# Reading a nanobody interface on acyl carrier protein

The target is acyl carrier protein.

Target sequence: MDELKQIFSSVTGMKVEDINDNISRDNNDDVWDSFAHLMLISEIEDKLKIKFTMEEVEGIRNFKQLNDIAAKKRG

Starting nanobody, numbered sequentially along the chain: QVQLQESGGGLVQAGGSLRLSCAASGSISSILRIGWYRQAPGKQRELVAVILLGVPGDADSVKGRFTISRDNAKNTVYLQMDSLRPEDTAVYYCNARLPGGGRDQYWGQGTQVTVSS

A model of the two together, with the target as the first chain:
């Protein structure tokens, strides 16, 4: 939870307090573009020791989805 | 504060090469993201290449033709542009973002690249 927000903040530059379930790649395309998205996935995989499928990487469009999928994979 | 100064633009024939430089001053060691954007007449500014958390990447429109690199000793980021095409004609801008500032970013003044056919 807090760990995921910290990773998200470190990649996008957004303040942790501004990160919520409504943050999306559509309404934050300046900081959550395709390059940031791939780096974010890589950082999450490395730090949380999980793996996303290509379908998940392509399908994650907002923080809620990112958080829900990551939580499911951590157990 | 970070100040950015581009150089290396100019006129070049199609198929040629140019290397753009972006010299940075100030607190460059903490830069989250630094890269190059371009804006052609009548078009929106688009990302060309970036180094994010030390990892380089390029946009699909320039895939494999442009290489971004960084010289830490000179606090300078380069854009090596090869196999240039007339559609690469644009003003090229250097851009930097620092961690923790949300959307705070710094821009250079831009350098014109003109590719003749």
């Amino acid at each position: 939870m807090d760990e995921l927000k910290q990773i998200f903040s470190s990649v996008t530059g957004m303040k942790v307090e501004d990160i919520n379930d409504n943050i999306s790649r559509d309404n934050n395309d300046d900081v959550w573009d395709s390059f940031a998205h791939l780096m974010l996935i890589s950082e999450i995989e490395d730090k949380l020791k999980i793996k996303f499928t290509m379908e998940e990487v392509e399908g994650i469009r907002n923080f809620k989805q990112l958080n829900d999928i990551a939580a499911k994979k951590r157990g | 504060q970070v100040q950015l100064q581009e150089s290396g633009g100019g006129l070049v024939q199609a198929g040629g090469s140019l290397r753009l430089s972006c010299a940075a001053s100030g607190s460059i060691s903490s830069i989250l993201r630094i890269g190059w954007y371009r804006q052609a007449p009548g078009k929106q500014r688009e990302l060309v290449a970036v180094i994010l958390l030390g990892v380089p990447g390029d946009a699909d429109s320039v895939k494999g033709r442009f290489t971004i690199s960084r010289d830490n000793a000179k606090n300078t980021v380069y854009l090596q542009m090869d196999s240039l095409r007339p559609e690469d004609t644009a003003v090229y801008y250097c851009n930097a973002r620092l961690p923790g500032g949300g959307r705070d970013q710094y821009w250079g003044q831009g350098t014109q690249v003109t590719v003749s056919s």

Everything here, from the structures to any statement about binding, is computed and has not been measured.

## The CDR2 tip and the CDR3 loop

Our first candidate carries two mutations, L53→G in CDR2 and G100→N in CDR3, and we compare it with the parent, meaning the best design so far, here the starting nanobody. Following L53→G and G100→N, this binder is predicted to bind the target far more weakly, so the parent stays. In the parent, the binder's L53 sits against V11 and M39, two greasy residues on the target's helices, while G100 only grazes the target's G13 and K15. With both changes in, the prediction gives no trustworthy placement, so there are no new contacts to read. Glycine has no side chain to cover V11 and M39, which probably hurts, but N100 came along and may share the blame.

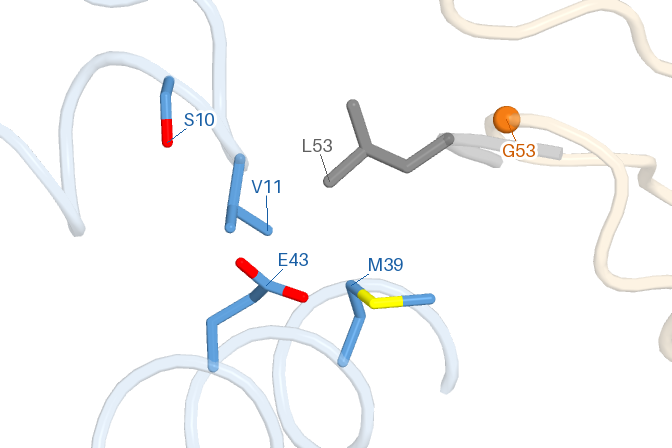
Close-up of L53→G laid onto the parent's pose, with the old side chain gray, the new one orange, and the target's S10, V11, M39 and E43 blue. Dashes in these pictures mark polar contacts in a single prediction; a bond that most other predictions lack is treated as absent in the text.

The next candidate pairs G57→T in CDR2 with R103→Q near the end of CDR3. Entry for G57→T with R103→Q: relative to the parent, predicted binding deteriorates badly, and the parent is kept. The parent's R103 hydrogen-bonds to the target's N28 and forms a salt bridge with its D30, both in a loop. G57 makes only slight contact with the target's F35. No reliable pose comes back for the pair. Glutamine is polar but uncharged, so it cannot replace the salt bridge to D30, a likely part of the loss. T57 is not tested separately.

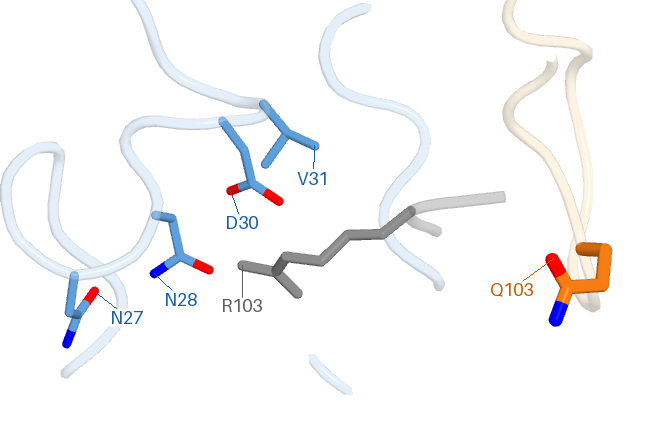
Close-up of R103→Q laid onto the parent's pose, with the target's N27, N28, D30 and V31.

## Single positions facing the helices and G13

Now a single mutation, V55→F in CDR2. For the V55→F variant, the interface with the target is predicted to be worse, and we do not carry it forward. V55 rests on the target's M39 in the parent. Phenylalanine is also hydrophobic, so greasiness is not what changes. Size is, and the bulkier ring may not fit the space valine fills. The variant's pose is too uncertain to show where the ring would go.

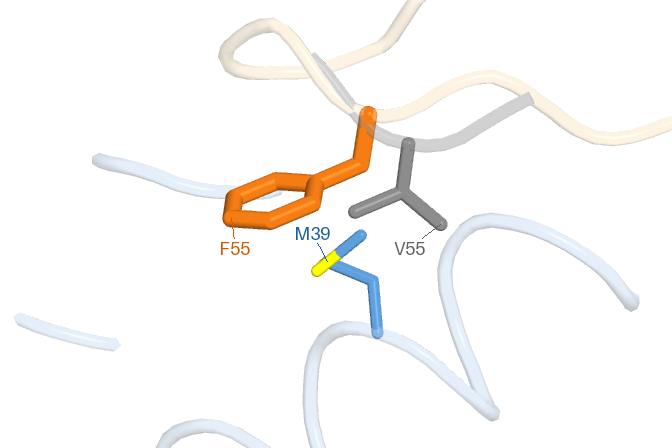
Close-up of V55→F, with the target's M39.

Another single mutation, G102→F, moves us to CDR3. Our model suggests that G102→F hinders recognition of the target, and the parent remains. Here G102 pairs with the target's G13, backbone to backbone, through a hydrogen bond. Any residue has a backbone, so phenylalanine does not remove that option in principle. It does add a large side chain where there was none, and crowding is a reasonable suspicion. The new arrangement is not predicted with any confidence.

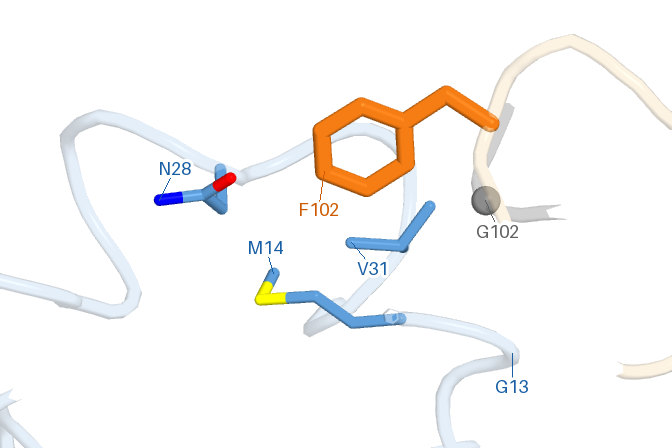
Close-up of G102→F, with the target's G13, M14, N28 and V31.

Back in CDR2, the candidate is L52→V, again alone. Introducing L52→V into the binder sharply decreases its predicted affinity for the target, so the mutation is dropped. In the parent, L52 nestles against A36 and M39 on a target helix. Valine is still hydrophobic but shorter, and it probably fills that contact less well. It is a small edit with a large predicted cost, though the variant's own contacts cannot be trusted.

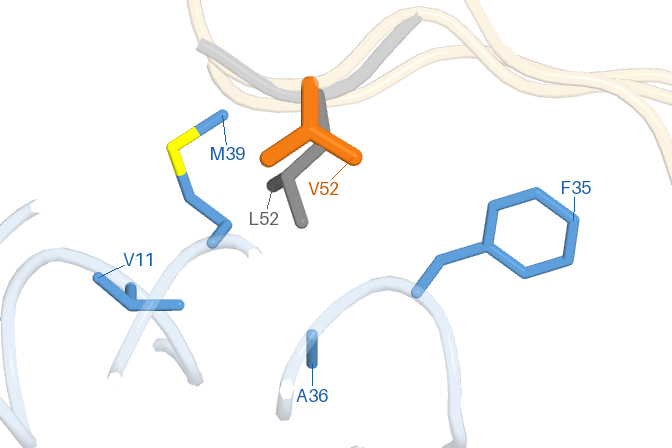
Close-up of L52→V laid onto the parent's pose, with the target's V11, F35, A36 and M39.

## The CDR2 edge and the D30 loop

This candidate combines D58→P in CDR2 with R103→G in CDR3. The D58→P, R103→G variant is predicted to engage the target much less strongly than the parent does, and the parent holds its place. D58 has only a faint contact with the target's F35. R103 is the residue with the salt bridge to D30 and the hydrogen bond to N28. Glycine takes away the whole charged side chain, which likely contributes. Proline also restricts the backbone at 58, and with no dependable pose the two effects cannot be separated.

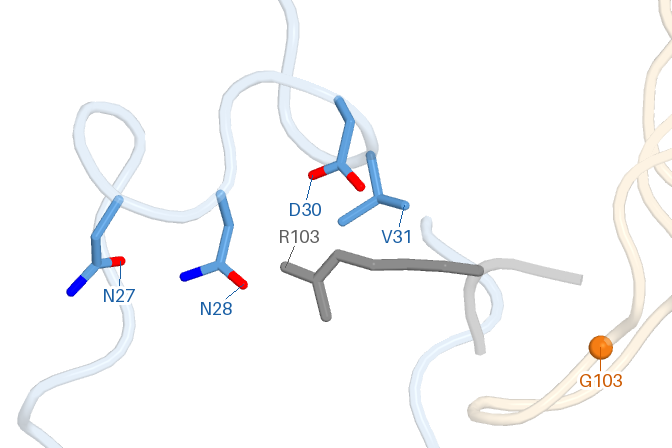
Close-up of R103→G laid onto the parent's pose, with the target's N27, N28, D30 and V31.

Next come L32→V in CDR1 and G100→H in CDR3. Following L32→V and G100→H, this binder is predicted to bind the target more weakly, and neither mutation is kept. The parent's L32 lies against the target's V11, and G100 brushes G13 and K15. Valine is a shorter version of leucine. Histidine is a much bigger change, putting a ring where glycine had nothing, so crowding beside G13 is plausible. The prediction does not settle on an interface, and the pair leaves the cause open.

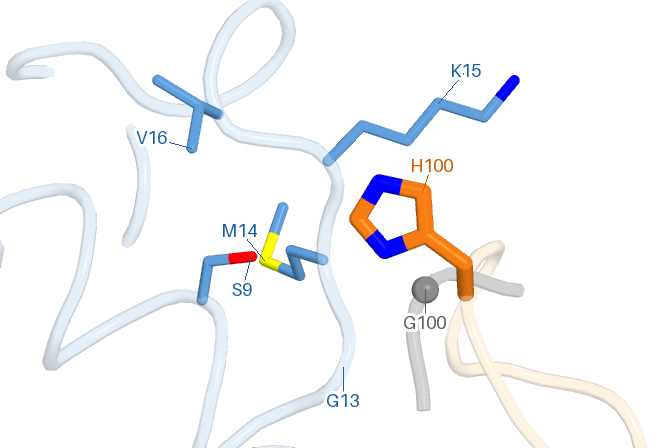
Close-up of G100→H, with the target's S9, G13, M14, K15 and V16.

The next pair is G57→F and R103→T. Entry for G57→F with R103→T: relative to the parent, predicted binding falls a long way, and the parent stands. Once more the salt bridge between the binder's R103 and the target's D30 is at stake, along with the bond to N28. Threonine is short and neutral, so it cannot supply the lost charge. At 57, a large ring replaces a glycine that hardly meets F35. Its share of the damage is unknown, and the pose is unreliable.

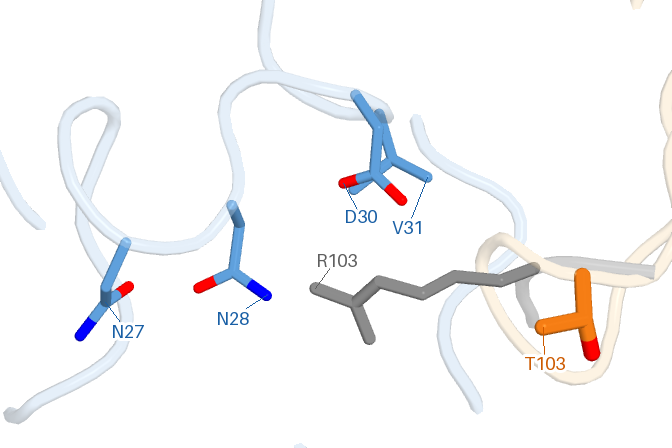
Close-up of R103→T laid out with the target's N27, N28, D30 and V31.

## The CDR2 tip, the CDR2 edge and CDR3 together

The candidate here has L53→W in CDR2 and G102→K in CDR3. For the L53→W, G102→K variant, the interface with the target is predicted to be far worse, and the parent is unchanged. L53 covers the target's V11 and M39, while G102 holds its backbone hydrogen bond to G13. Both mutations add bulk at places where the parent fits closely, so a clash at either one could explain the result. We cannot say which, because no convincing pose emerges.

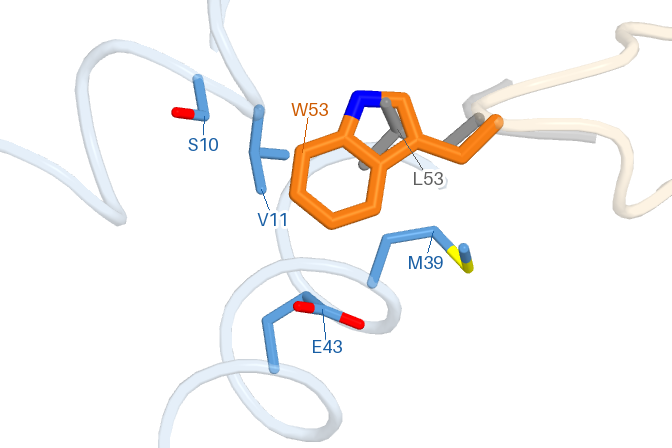
Close-up of L53→W, with the target's S10, V11, M39 and E43.

We return to two familiar substitutions in a new combination, D58→P with G100→N. Our model suggests that D58→P with G100→N hinders recognition of the target, and the parent carries on. Both original residues make only marginal contacts: D58 with the target's F35, G100 with its G13 and K15. Lost contacts therefore explain little. Proline and asparagine each replace a residue with different backbone freedom, so a disturbed loop shape is possible. The variant's placement is too unsure to check.

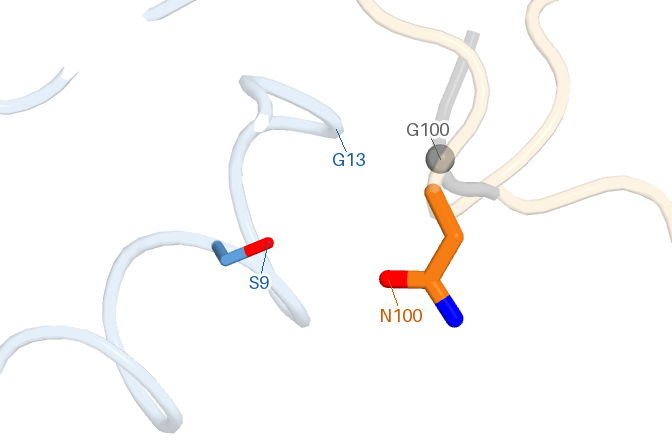
Close-up of G100→N, with the target's S9 and G13.

Positions 58 and 103 now change together, as D58→W and R103→H. Introducing D58→W and R103→H into the binder increases its predicted affinity for the target, and this candidate becomes the new parent. W58 still only skims the target's F35. H103 trades the arginine's salt bridge for hydrogen bonds to both N28 and D30, and it also lies against N28, D30 and V31. Elsewhere, G101 gains a backbone-to-backbone hydrogen bond with the target's G13. Histidine is both polar and aromatic, which may suit this mixed surface. The contacts point toward 103, but the mutations are not separated.

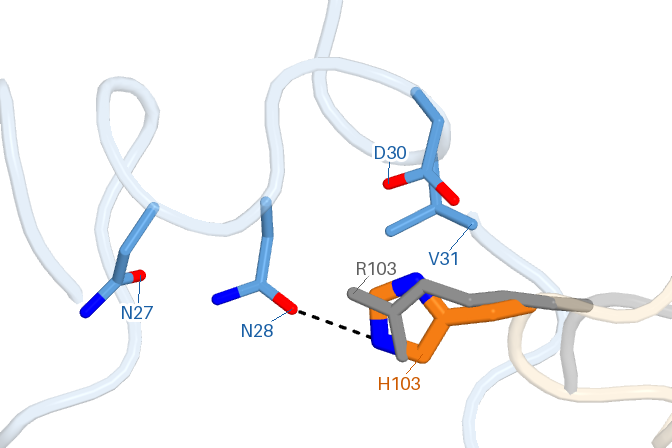
Close-up of R103→H, with the target's N27, N28, D30 and V31.

## R97 and the acidic side of the target

On this new parent, the candidate adds L53→K and R97→N. The L53→K, R97→N variant is predicted to engage the target far less strongly than the parent does, so it is set aside. In the parent, R97's side chain hydrogen-bonds to the backbone of the target's D30, forms a salt bridge with D30 and packs against it. L53 still covers V11 and M39. Asparagine has no charge to offer D30, which is a likely cost. Whether K53 helps or hurts is hidden by the pairing, and the predicted pose is not dependable.

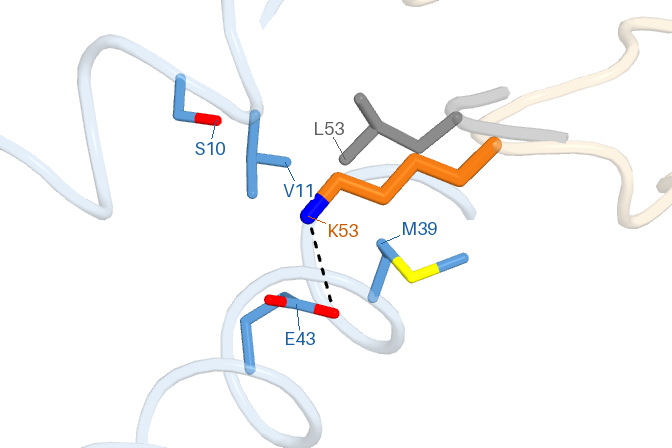
Close-up of L53→K, with the target's S10, V11, M39 and E43.

R97→N comes back, this time with G100→N. Following R97→N and G100→N, this binder is predicted to bind the target far more weakly, and the parent survives. The neutral asparagine again gives up R97's charge pairing with D30, the likeliest single reason. G100 has only a light touch on G13 and K15, so less contact is at risk there. Still, both mutations are present, and no firm structure tells them apart.

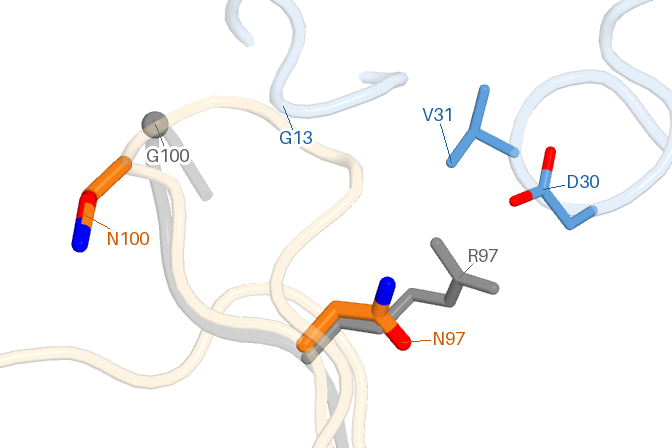
Close-up of R97→N and G100→N, with the target's G13, D30 and V31.

What if the charge at 97 is kept? The candidate is R97→K with G101→S. Entry for R97→K with G101→S: relative to the parent, predicted binding deteriorates severely, and we go back to the parent. Lysine is positive like arginine, so losing charge is not the explanation here. Its side chain has a different shape and fewer groups for hydrogen bonding, and may not reproduce arginine's several contacts with D30. Meanwhile, S101 adds a side chain where G101 meets the target's G13 through its backbone. Either change could matter, and the pose is unresolved.

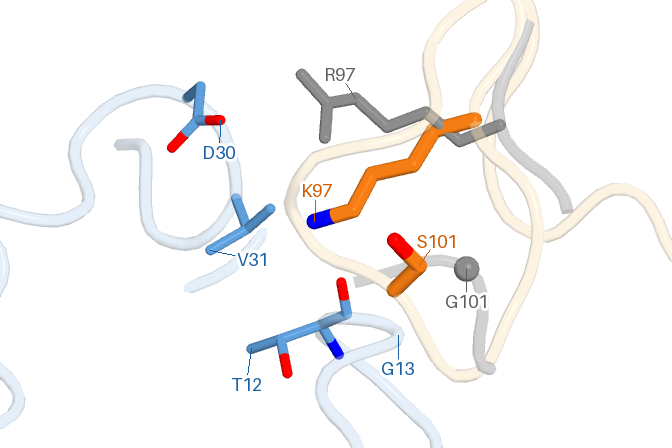
Close-up of R97→K and G101→S laid onto the parent's pose, with the target's T12, G13, D30 and V31.

## CDR3 beyond the contacts, and CDR2 again

The candidate has one mutation, P99→K in CDR3. For the P99→K variant, the interface with the target is predicted to be better, and K99 joins the parent. Neither P99 nor K99 holds a lasting contact with the target, so the contacts do not explain the gain. The target carries more acidic than basic residues, and a general attraction to the added positive charge is one possibility.

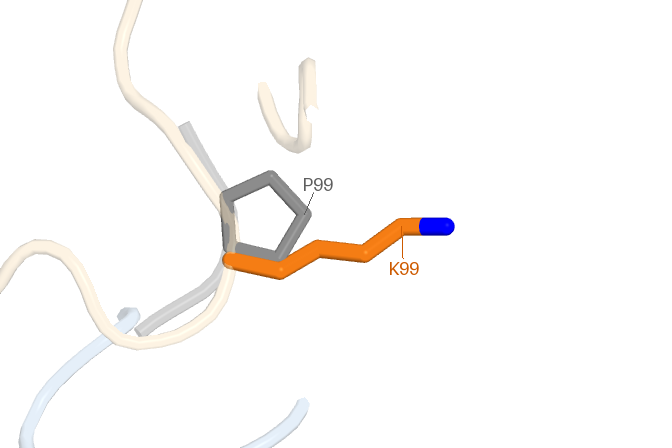
Close-up of P99→K, with no target residue near enough to be drawn.

In CDR2, the next candidate combines L53→K with W58→I. Our model suggests that L53→K with W58→I enhances recognition of the target, and the pair is carried forward. K53 keeps the packing on V11 and M39 and extends it to S10, where it also hydrogen-bonds. It forms a salt bridge with the target's E43, although the target's K47, of like charge, is close by. Position 58 has no lasting contact before or after. G100 also gains a backbone-to-backbone hydrogen bond with G13. A long side chain ending in a positive charge plausibly suits a greasy patch with an acid beside it, but W58→I is not ruled out as a contributor.

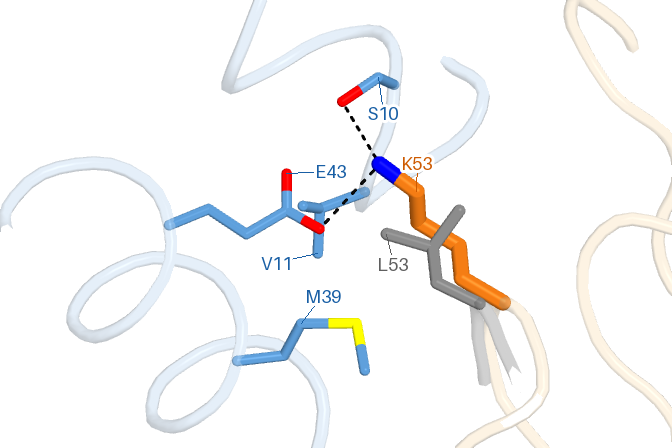
Close-up of L53→K, with the target's S10, V11, M39 and E43.

## CDR1 and the heart of CDR3

Here the candidate joins R33→F in CDR1 to G100→T in CDR3. Introducing R33→F and G100→T into the binder greatly decreases its predicted affinity for the target, and the parent is retained. R33 forms a salt bridge with the target's D33, and G100 shares its backbone hydrogen bond with G13. Phenylalanine cannot pair with an acid as arginine does, so D33 probably loses its partner. T100 may add to the trouble, but no clear pose shows how.

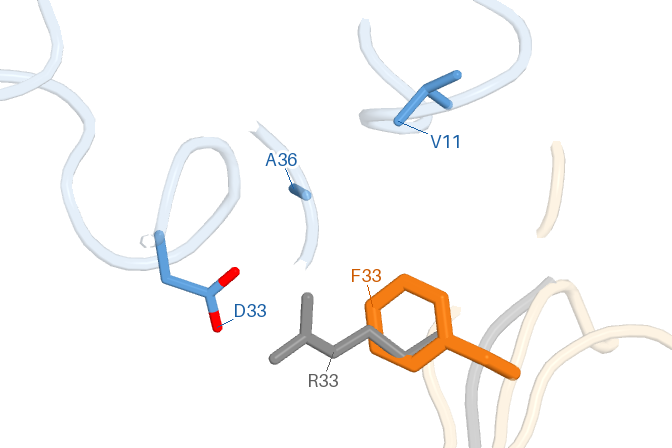
Close-up of R33→F laid onto the parent's pose, with the target's V11, D33 and A36.

A lone mutation follows, L98→G in CDR3. The L98→G variant is predicted to engage the target much less strongly than the parent does, and L98 stays. This leucine makes only a glancing contact with the target's G13, too little to account for the size of the drop. Glycine is the most flexible residue, so the CDR3 loop may lose its shape. That remains a guess, as the variant has no settled pose.

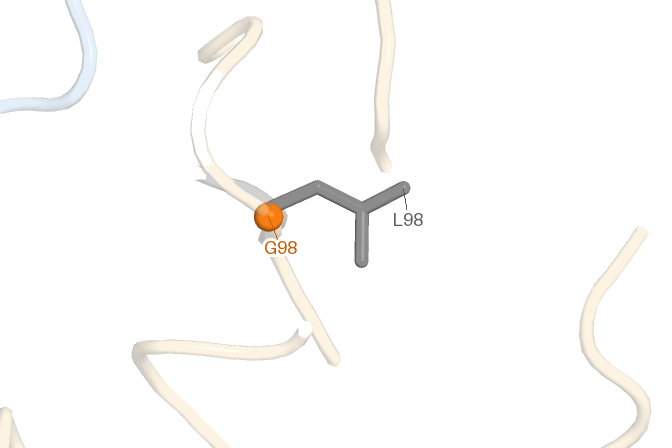
Close-up of L98→G laid onto the parent's pose, with no target residue near enough to be drawn.

Two neighbors change in the next candidate, G101→D and G102→Y. Following G101→D and G102→Y, this binder is predicted to bind the target far more weakly, and the parent is not replaced. This time the interface can be read. Both residues keep their backbone hydrogen bonds to G13, Y102 packs against the target's M14 and V31, and R97 also reaches V31. But H103 loses its hydrogen bonds to N28 and D30 and its packing on N28. Those lost polar contacts may outweigh the new greasy ones, though the pair does not say which mutation displaces H103.

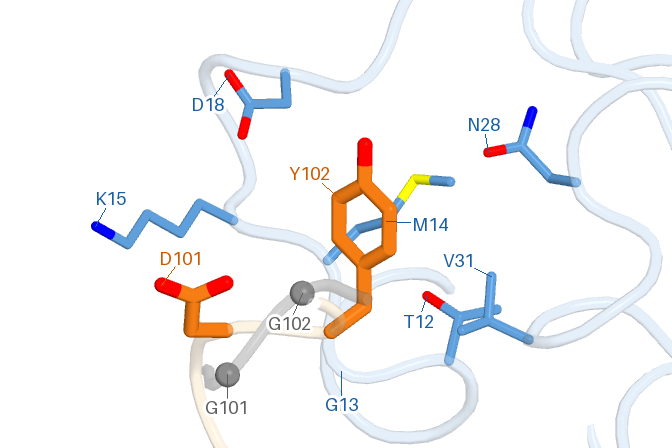
Close-up of G102→Y and G101→D, with the target's T12, G13, M14, K15, D18, N28 and V31.

## The best design

The overall best is the parent formed by L53→K and W58→I, on top of P99→K and the earlier R103→H. It is predicted to bind far better than the starting nanobody.

Best sequence: QVQLQESGGGLVQAGGSLRLSCAASGSISSILRIGWYRQAPGKQRELVAVILKGVPGIADSVKGRFTISRDNAKNTVYLQMDSLRPEDTAVYYCNARLKGGGHDQYWGQGTQVTVSS

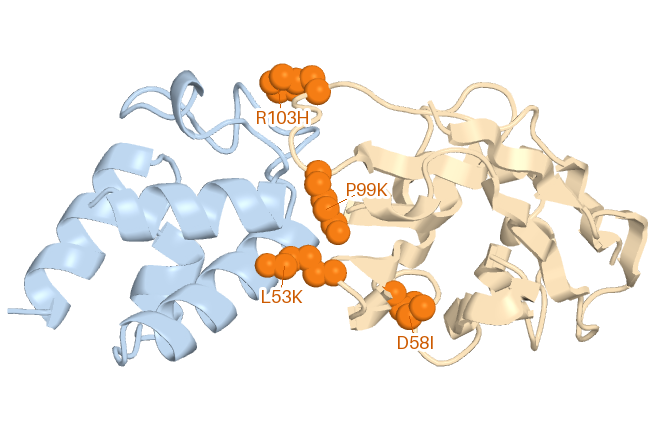
The whole final complex, target pale blue and binder pale orange, with the side chains that differ from the start as orange spheres.

## What this target wants from a binder

The predictions favor a binder that serves three kinds of surface at once.

The first is the greasy helix patch around the target's V11, F35, A36 and M39. L52 and V55 look closely fitted: trimming the first or enlarging the second, each alone, weakens predicted binding. V50 packs on F35 and is never varied. At 53, lysine fits the best design, reaching S10 and E43 while still covering V11 and M39. Glycine and tryptophan appear there only in losing pairs, so the case against them is weaker.

The second is the acidic side. The predictions favor arginine at 97 for D30 and arginine at 33 for D33. Their replacements all fare far worse, but always alongside another mutation. At 103, histidine serves N28, D30 and V31 in the best design. Arginine works in the starting one, while glutamine, glycine and threonine turn up only in losing pairs.

The third is G13, which meets the backbones of 100, 101 and 102. Keep these glycines: every side chain tried there accompanies weaker predicted binding, although only G102→F is tested alone. Keep L98 too, even though its contact is slight.

Finally, look beyond direct contacts. K99 helps in the predictions without touching the target, and position 58 accepts tryptophan or isoleucine in improving pairs, while proline there appears only in losing ones. Change such positions one at a time where possible, because a paired mutation can hide which half matters.